# Editing an antibody Fv against sulfurtransferase complex subunit TusB

Target, TusB: MLYILSNSPLCCNFVLLLDILNKNDDLILIQDGVLAGLSNSIFYKKIRHMKYQKQLSIFAIQNDIVTRGLLNNFSKEIIIIDYKQFVDLTVKHKQQILWS

Starting Fv, numbered sequentially along each chain: VH: QVQLVESGGGVVRPGRSLRLSCAASGFTFRDYSMNWVRQAPGKGLEWVAYINSGAGGTYYRDSVKGRFTISRDDSKNTLYLQMNSLRTEDTAVYYCARDLFSLFSEIPNPGAMDVWGLGTTVTVSS VL: DIVMTQSPLSLSVTPGEPASISCRSSQSHLDEYDVIVVDWYLQKPGHSPQLLIYLNSNRASGVPDRFSGSGSGTEYTLKISRVEAEDVGVYYCMQNGPDFDTFGQGTKLEIK

The two are predicted to dock like this:
């Protein structure tokens, strides 16, 4: 399943989202969701722990990072992708959930 | 054959600039994150900079932040390191290194470096 | 800043005997969410570094099974079950982090 975070992780239950993800899921950060991917985010340790514990990858859309001026502060733990790569990610999954 | 070849090293005085290049071949360069690692004469390895694949965030060791700029040109399969305001302590062999896993690997991208170039020597002396 | 401390700094081994190299992270105040990722490299004399172990315990492609990695918390170990002449060089651990990667100072392995 593909989970999509479009809101700031401070404005939703982001910890619950990380807890419910499993091995066959992917998470993509878009819009204000990219704030979860900052290297100084309070969620950095939980993201890193979830990645290695569940063997997951977390993605973020390039355009939303660049337009917010966040590119130089973005965590290495998050895979930055363009729109073509995002389409490939949506094709991989039968269902998508917008997390709010 | 997967290969990385560095160039652009030389001898310069302190305060000057150099630009290093790393030519990549034998793999889909745009899909891999890339590193610069240096080794001062008779010393150990020191990580310098990292650039994410594709749209890439950039990451630097504290001692080079603001002086060095890592960049890539995916159309030329080339990684760069722009080194400004060089200091004598920047004297080293500079290696280009590729992350072990590509962007689309099913394994988390751990930042381990599996392919290394032969290095290019930078000497900063008065 | 994270420091990776290797021990020993120099090691002299009879061929066919085991060797063990340890690496300690200076990272402190670890909680249940902290993940330390250590990779191991070998630099043979006159050569570029080569990856041996990634993600604490996984052997890189082409690395003989006499090499193994283990560890937990702040302590990580590279073991060579039976040292061969081709294993001579300097071994480095490296910790991966969000904004930095940090090498240990290196361990020189020599044959007696």
């Amino acid at each position: 399943m593909l989970y999509i975070l479009s809101n700031s992780p401070l404005c939703c239950n982001f910890v619950l989202l990380l807890d419910i993800l499993n091995k066959n899921d992917d998470l993509i950060l878009i819009q204000d969701g990219v704030l979860a991917g900052l290297s100084n985010s309070i969620f950095y340790k939980k993201i890193r722990h979830m990645k290695y514990q569940k063997q997951l990858s977390i993605f973020a859309i390039q355009n939303d990072i660049v337009t917010r001026g966040l590119l130089n502060n973005f965590s290495k733990e998050i895979i930055i992708i363009d729109y073509k790569q995002f389409v490939d990610l949506t094709v991989k999954h039968k269902q998508q959930i917008l997390w709010s | 054959q997967v290969q990385l070849v560095e160039s652009g090293g030389g001898v310069v005085r302190p305060g000057r600039s150099l630009r290093l290049s790393c030519a990549a071949s034998g793999f889909t360069f745009r899909d891999y994150s890339m590193n610069w690692v240096r080794q001062a004469p008779g010393k150990g390895l020191e990580w310098v900079a990292y650039i994410n694949s594709g749209a890439g965030g950039t990451y630097y060791r504290d001692s080079v932040k603001g002086r060095f700029t890592i960049s890539r040109d995916d159309s030329k399969n080339t990684l760069y390191l722009q080194m400004n305001s060089l200091r004598t302590e920047d004297t080293a062999v500079y290696y280009c290194a590729r992350d072990l896993f590509s962007l689309f690997s099913e394994i988390p991208n751990p930042g381990a470096m599996d392919v290394w170039g032969l290095g290019t020597t930078v000497t900063v002396s008065s | 800043d994270i420091v990776m401390t290797q021990s020993p700094l120099s090691l002299s081994v009879t061929p066919g005997e085991p060797a063990s190299i340890s690496c300690r992270s200076s990272q402190s105040h670890l909680d249940e969410y902290d993940v330390i990722v250590v990779d191991w490299y070998l630099q043979k004399p006159g050569h570029s570094p080569q990856l041996l172990i990634y993600l604490n315990s996984n052997r890189a492609s082409g690395v003989p099974d006499r090499f193994s990695g283990s560890g937990s918390g702040t302590e990580y170990t590279l073991k060579i079950s039976r040292v061969e002449a081709e294993d001579v060089g300097v071994y480095y651990c490296m910790q991966n982090g969000p904004d930095f990667d940090t090498f240990g100072q290196g361990t020189k392995l020599e044959i007696k």

Every structure and effect on binding described here comes from computation, not experiment.

## Heavy-chain A55G/G57L

How does A55G/G57L affect complex formation?

Prediction: Complex formation is essentially unaffected, so the starting design remains the parent sequence.

Heavy-chain Gly55 gives up alanine's packing against target Gln62 and Ile80, while Leu57 reaches target Phe74, Lys76 and Ile80. Heavy-chain Tyr59 loses hold of target Ser75. The gains and losses may cancel.

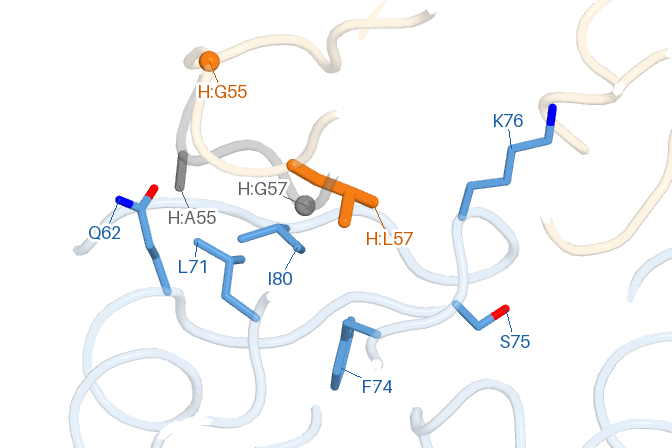
Heavy-chain A55G/G57L, with old side chains gray, new ones orange and target residues, including Gln62, Phe74, Lys76 and Ile80, blue. The close-ups each come from a single predicted structure, whose polar contacts are dashed; the text counts only contacts that most of the models share.

## Light-chain F100S

How does F100S stack up against the parent sequence on binding?

Prediction: Roughly level, and the edit is not kept.

Phenylalanine and serine both merely graze target Lys76, suggesting that the ring contributes little.

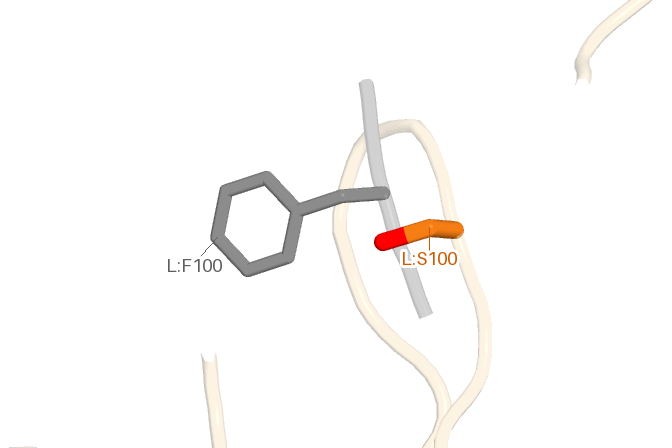
Light-chain F100S, with no target residue near enough to be drawn.

## Light-chain V37I/N96E

What does V37I/N96E do to binding?

Prediction: It enhances binding, and this variant becomes the parent sequence.

Light-chain Ile37 rests against target Tyr52 as valine does, and its extra carbon may improve the fit. Light-chain Glu96 keeps the backbone hydrogen bond to target Arg48 but brings a negative charge near target Glu77, normally a liability. Light-chain Pro98 gains contact with target Ser39. Neither edit can be credited alone.

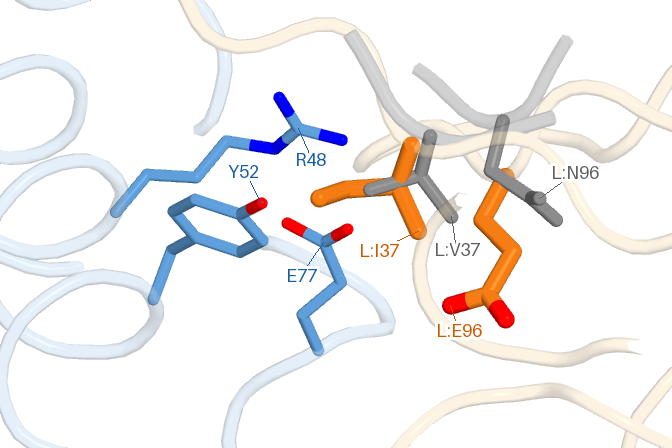
Light-chain V37I/N96E with target Arg48, Tyr52 and Glu77.

## Light-chain Y33E/N56L

Imagine a variant differing from the parent sequence only by Y33E/N56L. How does its affinity compare?

Prediction: Affinity is lower, so both edits are dropped.

Light-chain Tyr33 lies against target Lys45, Lys46 and His49; glutamate trades this for a salt bridge to Lys46. Light-chain position 56 has no lasting contact either way, so the missing ring is the likelier cause. Lysine's long hydrocarbon stem offers a packing surface, and pairing its charge may not repay that loss.

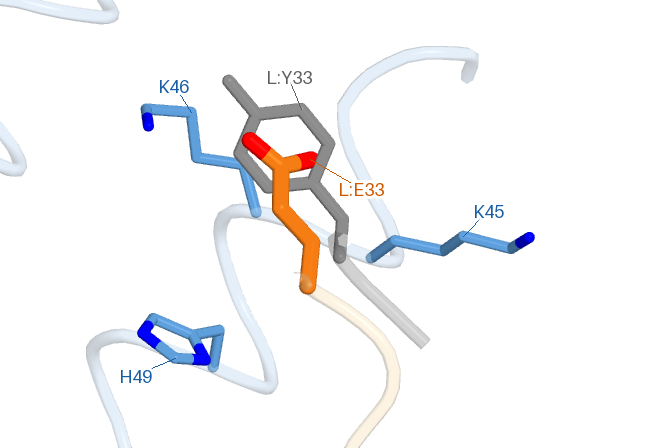
Light-chain Y33E with target Lys45, Lys46 and His49.

## Heavy-chain N52V/F104D

Suppose N52V/F104D is swapped in. Is that an upgrade for binding?

Prediction: No, a large downgrade, and the parent sequence stands.

Heavy-chain Phe104 nestles against target Phe59, Asp88 and Leu89, whereas aspartate only brushes target Lys92. A carboxylate probably suits this greasy, partly acidic patch poorly. Heavy-chain Val52 touches target Ile80 but lacks asparagine's hydrogen bond to the target Ile78 backbone. The binder also shifts, losing hydrogen bonds at heavy-chain Ala55 and Tyr59 while forming others. Either edit, or both, could be responsible.

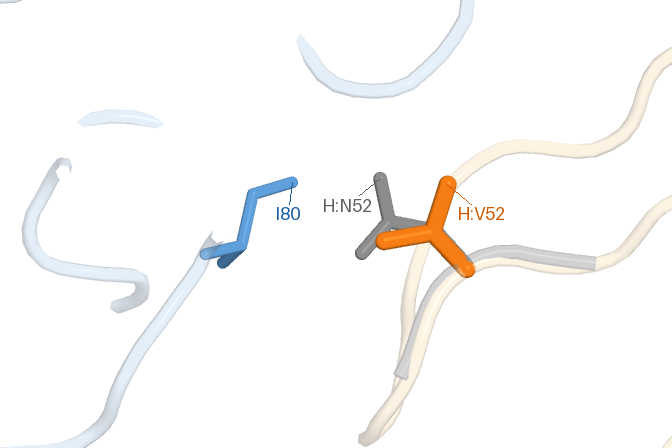
Heavy-chain N52V with target Ile80, the old binder overlaid on the new pose.

## Light-chain G97T

What is the outcome of G97T for complex formation?

Prediction: Complex formation is favoured, and the edit joins the parent sequence.

Both residues hydrogen-bond to target Lys76 through their backbone. The gains lie elsewhere: heavy-chain Tyr50 and Tyr59 bond to that lysine's backbone, and light-chain Pro98 meets target Arg48. Threonine, less flexible than glycine, may steady the loop in a useful shape.

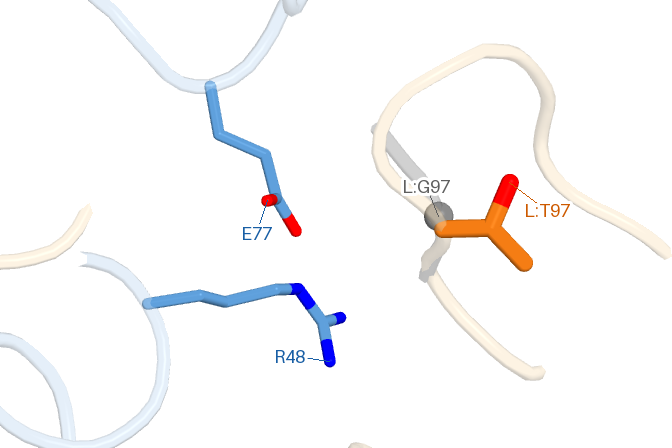
Light-chain G97T with target Arg48 and Glu77.

## Heavy-chain N52S/G54N

Where does N52S/G54N stand against the parent sequence on binding?

Prediction: About even, and neither edit is kept.

Heavy-chain Ser52 loses asparagine's hydrogen bonds to the target backbone at Ile78 and Ile80. Heavy-chain Asn54 supplies new ones to target Gln85 and the Ile80 backbone, perhaps compensating.

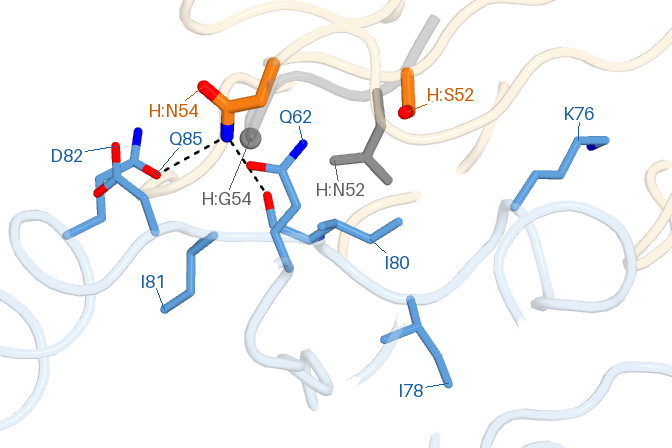
Heavy-chain N52S/G54N with target residues including Ile78, Ile80 and Gln85.

## Heavy-chain G57L

What does G57L alone do to binding?

Prediction: It leaves binding about the same and is set aside.

Leucine adds packing against target Leu71, Lys76 and Ile80, but heavy-chain Asn52, Ala55 and Tyr59 lose hydrogen bonds. Bulk here seems to come at its neighbours' expense.

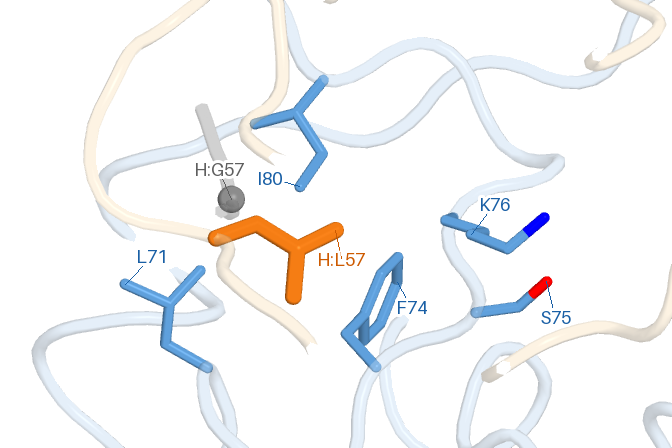
Heavy-chain G57L with target residues including Leu71, Lys76 and Ile80.

## Light-chain F100Y

If F100Y is the only difference from the parent sequence, how does affinity compare?

Prediction: Affinity is comparable, so phenylalanine stays.

The added hydroxyl finds no target partner, and the ring still only skims target Lys76.

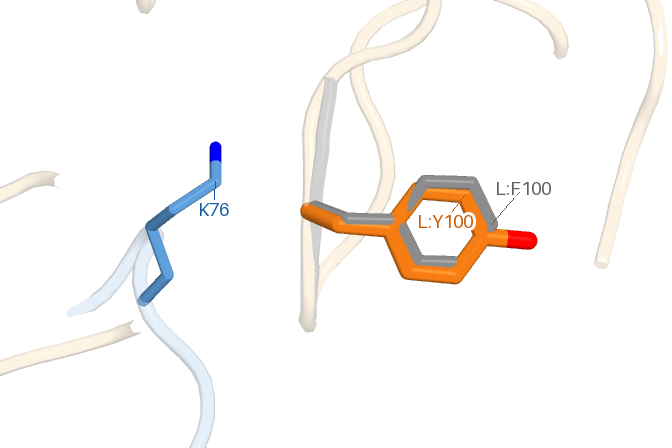
Light-chain F100Y with target Lys76.

## Heavy-chain G56I/P110T

Would swapping in G56I/P110T be an upgrade for binding?

Prediction: Yes, an upgrade, and both edits enter the parent sequence.

Where glycine hardly reaches the target, heavy-chain Ile56 presses against target Gln62, Leu71 and Ile80, plausibly burying hydrophobic surface. Heavy-chain Thr110 loses proline's faint contacts, but its loop gains packing: Phe101 with target Ile79, Phe104 with target Gln85 and Asn109 with target Lys51. Removing proline may let the loop settle. Some hydrogen bonds disappear elsewhere, and each edit's share is unresolved.

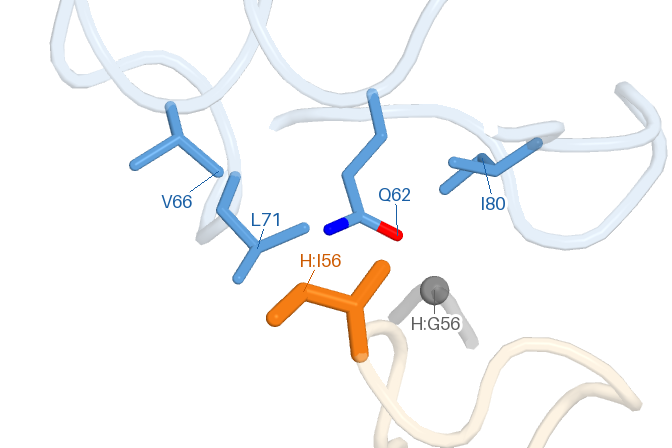
Heavy-chain G56I with target Gln62, Val66, Leu71 and Ile80.

## Light-chain F100S

How does F100S measure up against the current parent sequence on binding?

Prediction: Roughly level again, and it is not adopted.

Either side chain remains at the fringe of target Lys76, so there appears to be little to lose.

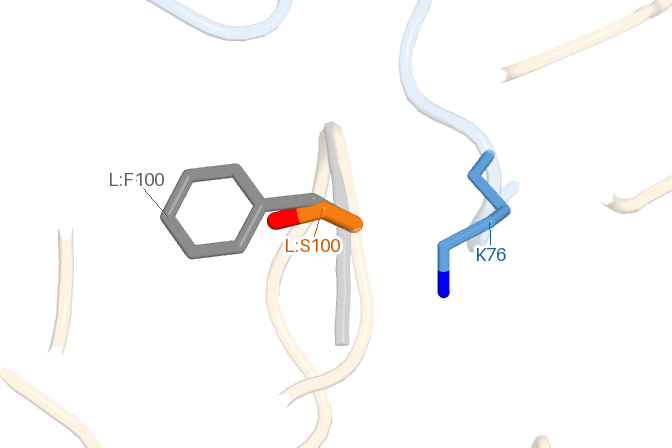
Light-chain F100S with target Lys76.

## Heavy-chain G111N/light-chain F100S

What effect does G111N/F100S have on binding?

Prediction: Binding is essentially unchanged, and the parent sequence stands.

Heavy-chain Asn111 forms a hydrogen bond to target Lys76 where glycine has no stable contact. Light-chain position 100 stays marginal. The new bond brings no evident benefit.

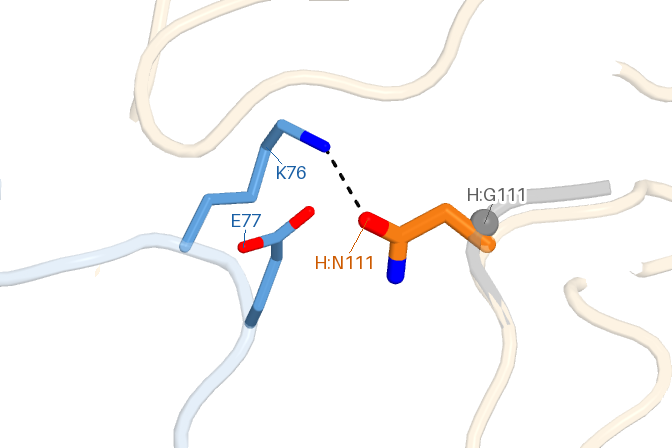
Heavy-chain G111N with target Lys76 and Glu77.

## Heavy-chain E106P/G111N

Picture the parent sequence with only E106P/G111N added. How does its affinity compare?

Prediction: Affinity is similar, and neither edit is carried forward.

Neither glutamate nor proline at heavy-chain position 106 engages the target consistently, while Asn111 again bonds to target Lys76.

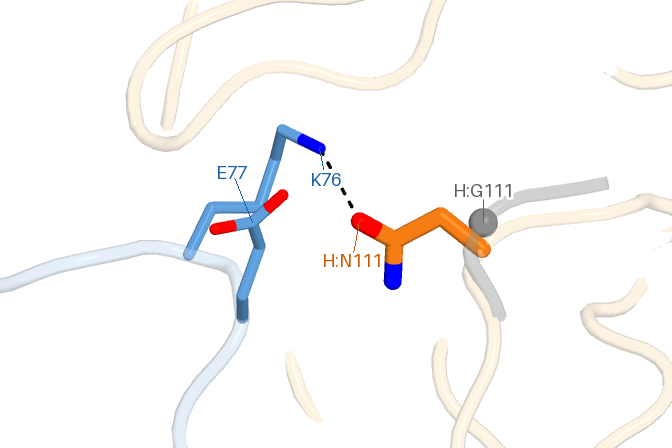
Heavy-chain G111N beside target Lys76 and Glu77.

## Heavy-chain G111N

Suppose G111N goes in by itself. Is that an upgrade for binding?

Prediction: No, more of a wash, so glycine stays.

The hydrogen bond to target Lys76 recurs with no second edit to mask it. Contacts alone do not explain the flat result; the bond may only repay the cost of stripping water from both partners.

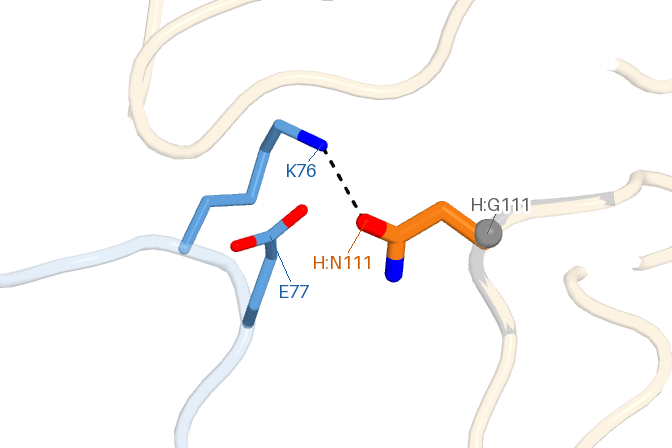
Heavy-chain G111N near target Lys76 and Glu77.

## Heavy-chain Y50E/F101R

How does complex formation respond to Y50E/F101R?

Prediction: It is largely unaffected, and the parent sequence is retained.

Heavy-chain Glu50 replaces tyrosine's packing against target Lys76 with a salt bridge, while Arg101 leans on target Ile79 as phenylalanine does. Heavy-chain Asn109 exchanges target Lys51 for the backbone of target Glu77, and light-chain Thr97 loses its bond to target Lys76. These trades appear to balance.

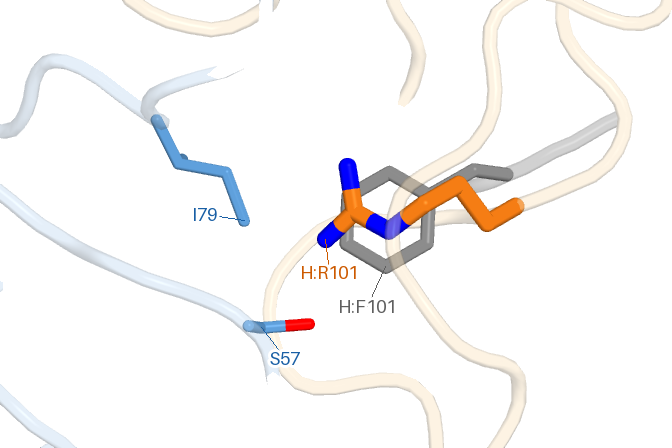
Heavy-chain F101R with target Ser57 and Ile79.

## Heavy-chain G56I/P110T with light-chain V37I/N96E/G97T

The best design overall carries these edits and is predicted to bind far better than the start.

Final Fv: VH: QVQLVESGGGVVRPGRSLRLSCAASGFTFRDYSMNWVRQAPGKGLEWVAYINSGAIGTYYRDSVKGRFTISRDDSKNTLYLQMNSLRTEDTAVYYCARDLFSLFSEIPNTGAMDVWGLGTTVTVSS VL: DIVMTQSPLSLSVTPGEPASISCRSSQSHLDEYDVIIVDWYLQKPGHSPQLLIYLNSNRASGVPDRFSGSGSGTEYTLKISRVEAEDVGVYYCMQETPDFDTFGQGTKLEIK

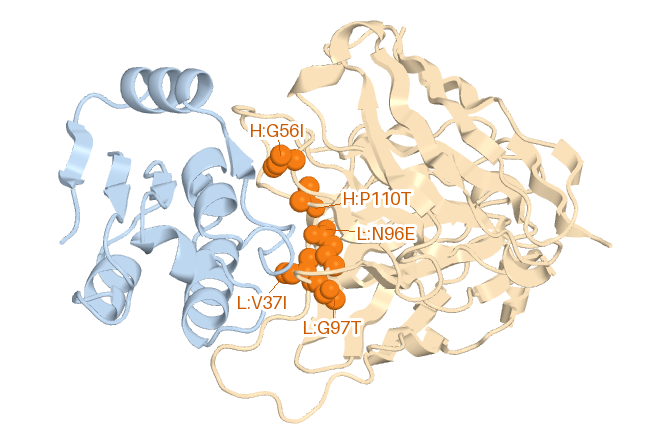
The whole final complex, with the target pale blue, the binder pale orange and side chains that differ from the start as orange spheres.

The predictions favour hydrophobic packing from the heavy chain: isoleucine at position 56 against target Leu71 and Ile80, and an aromatic ring at 104 against target Phe59 and Leu89. In the light chain, they favour tyrosine at 33 across target Lys45, Lys46 and His49, and isoleucine at 37 against target Tyr52. These preferences are inferred from paired edits; only light-chain Thr97 shows a predicted gain on its own.

The modelled interface also pairs light-chain Asp31 and Asp34 with target Lys45, and light-chain Asp101 with target Lys76, though no variant tests them. Heavy-chain Tyr59 bonds to the target backbone, and a hydrogen-bonding side chain at heavy-chain 52 or 54 may be worth keeping.

Light-chain position 100 tolerates serine or tyrosine, while heavy-chain Leu57 and Asn111 add contacts without predicted benefit. Above all, the predictions argue against exchanging the rings at light-chain 33 or heavy-chain 104 for acidic side chains.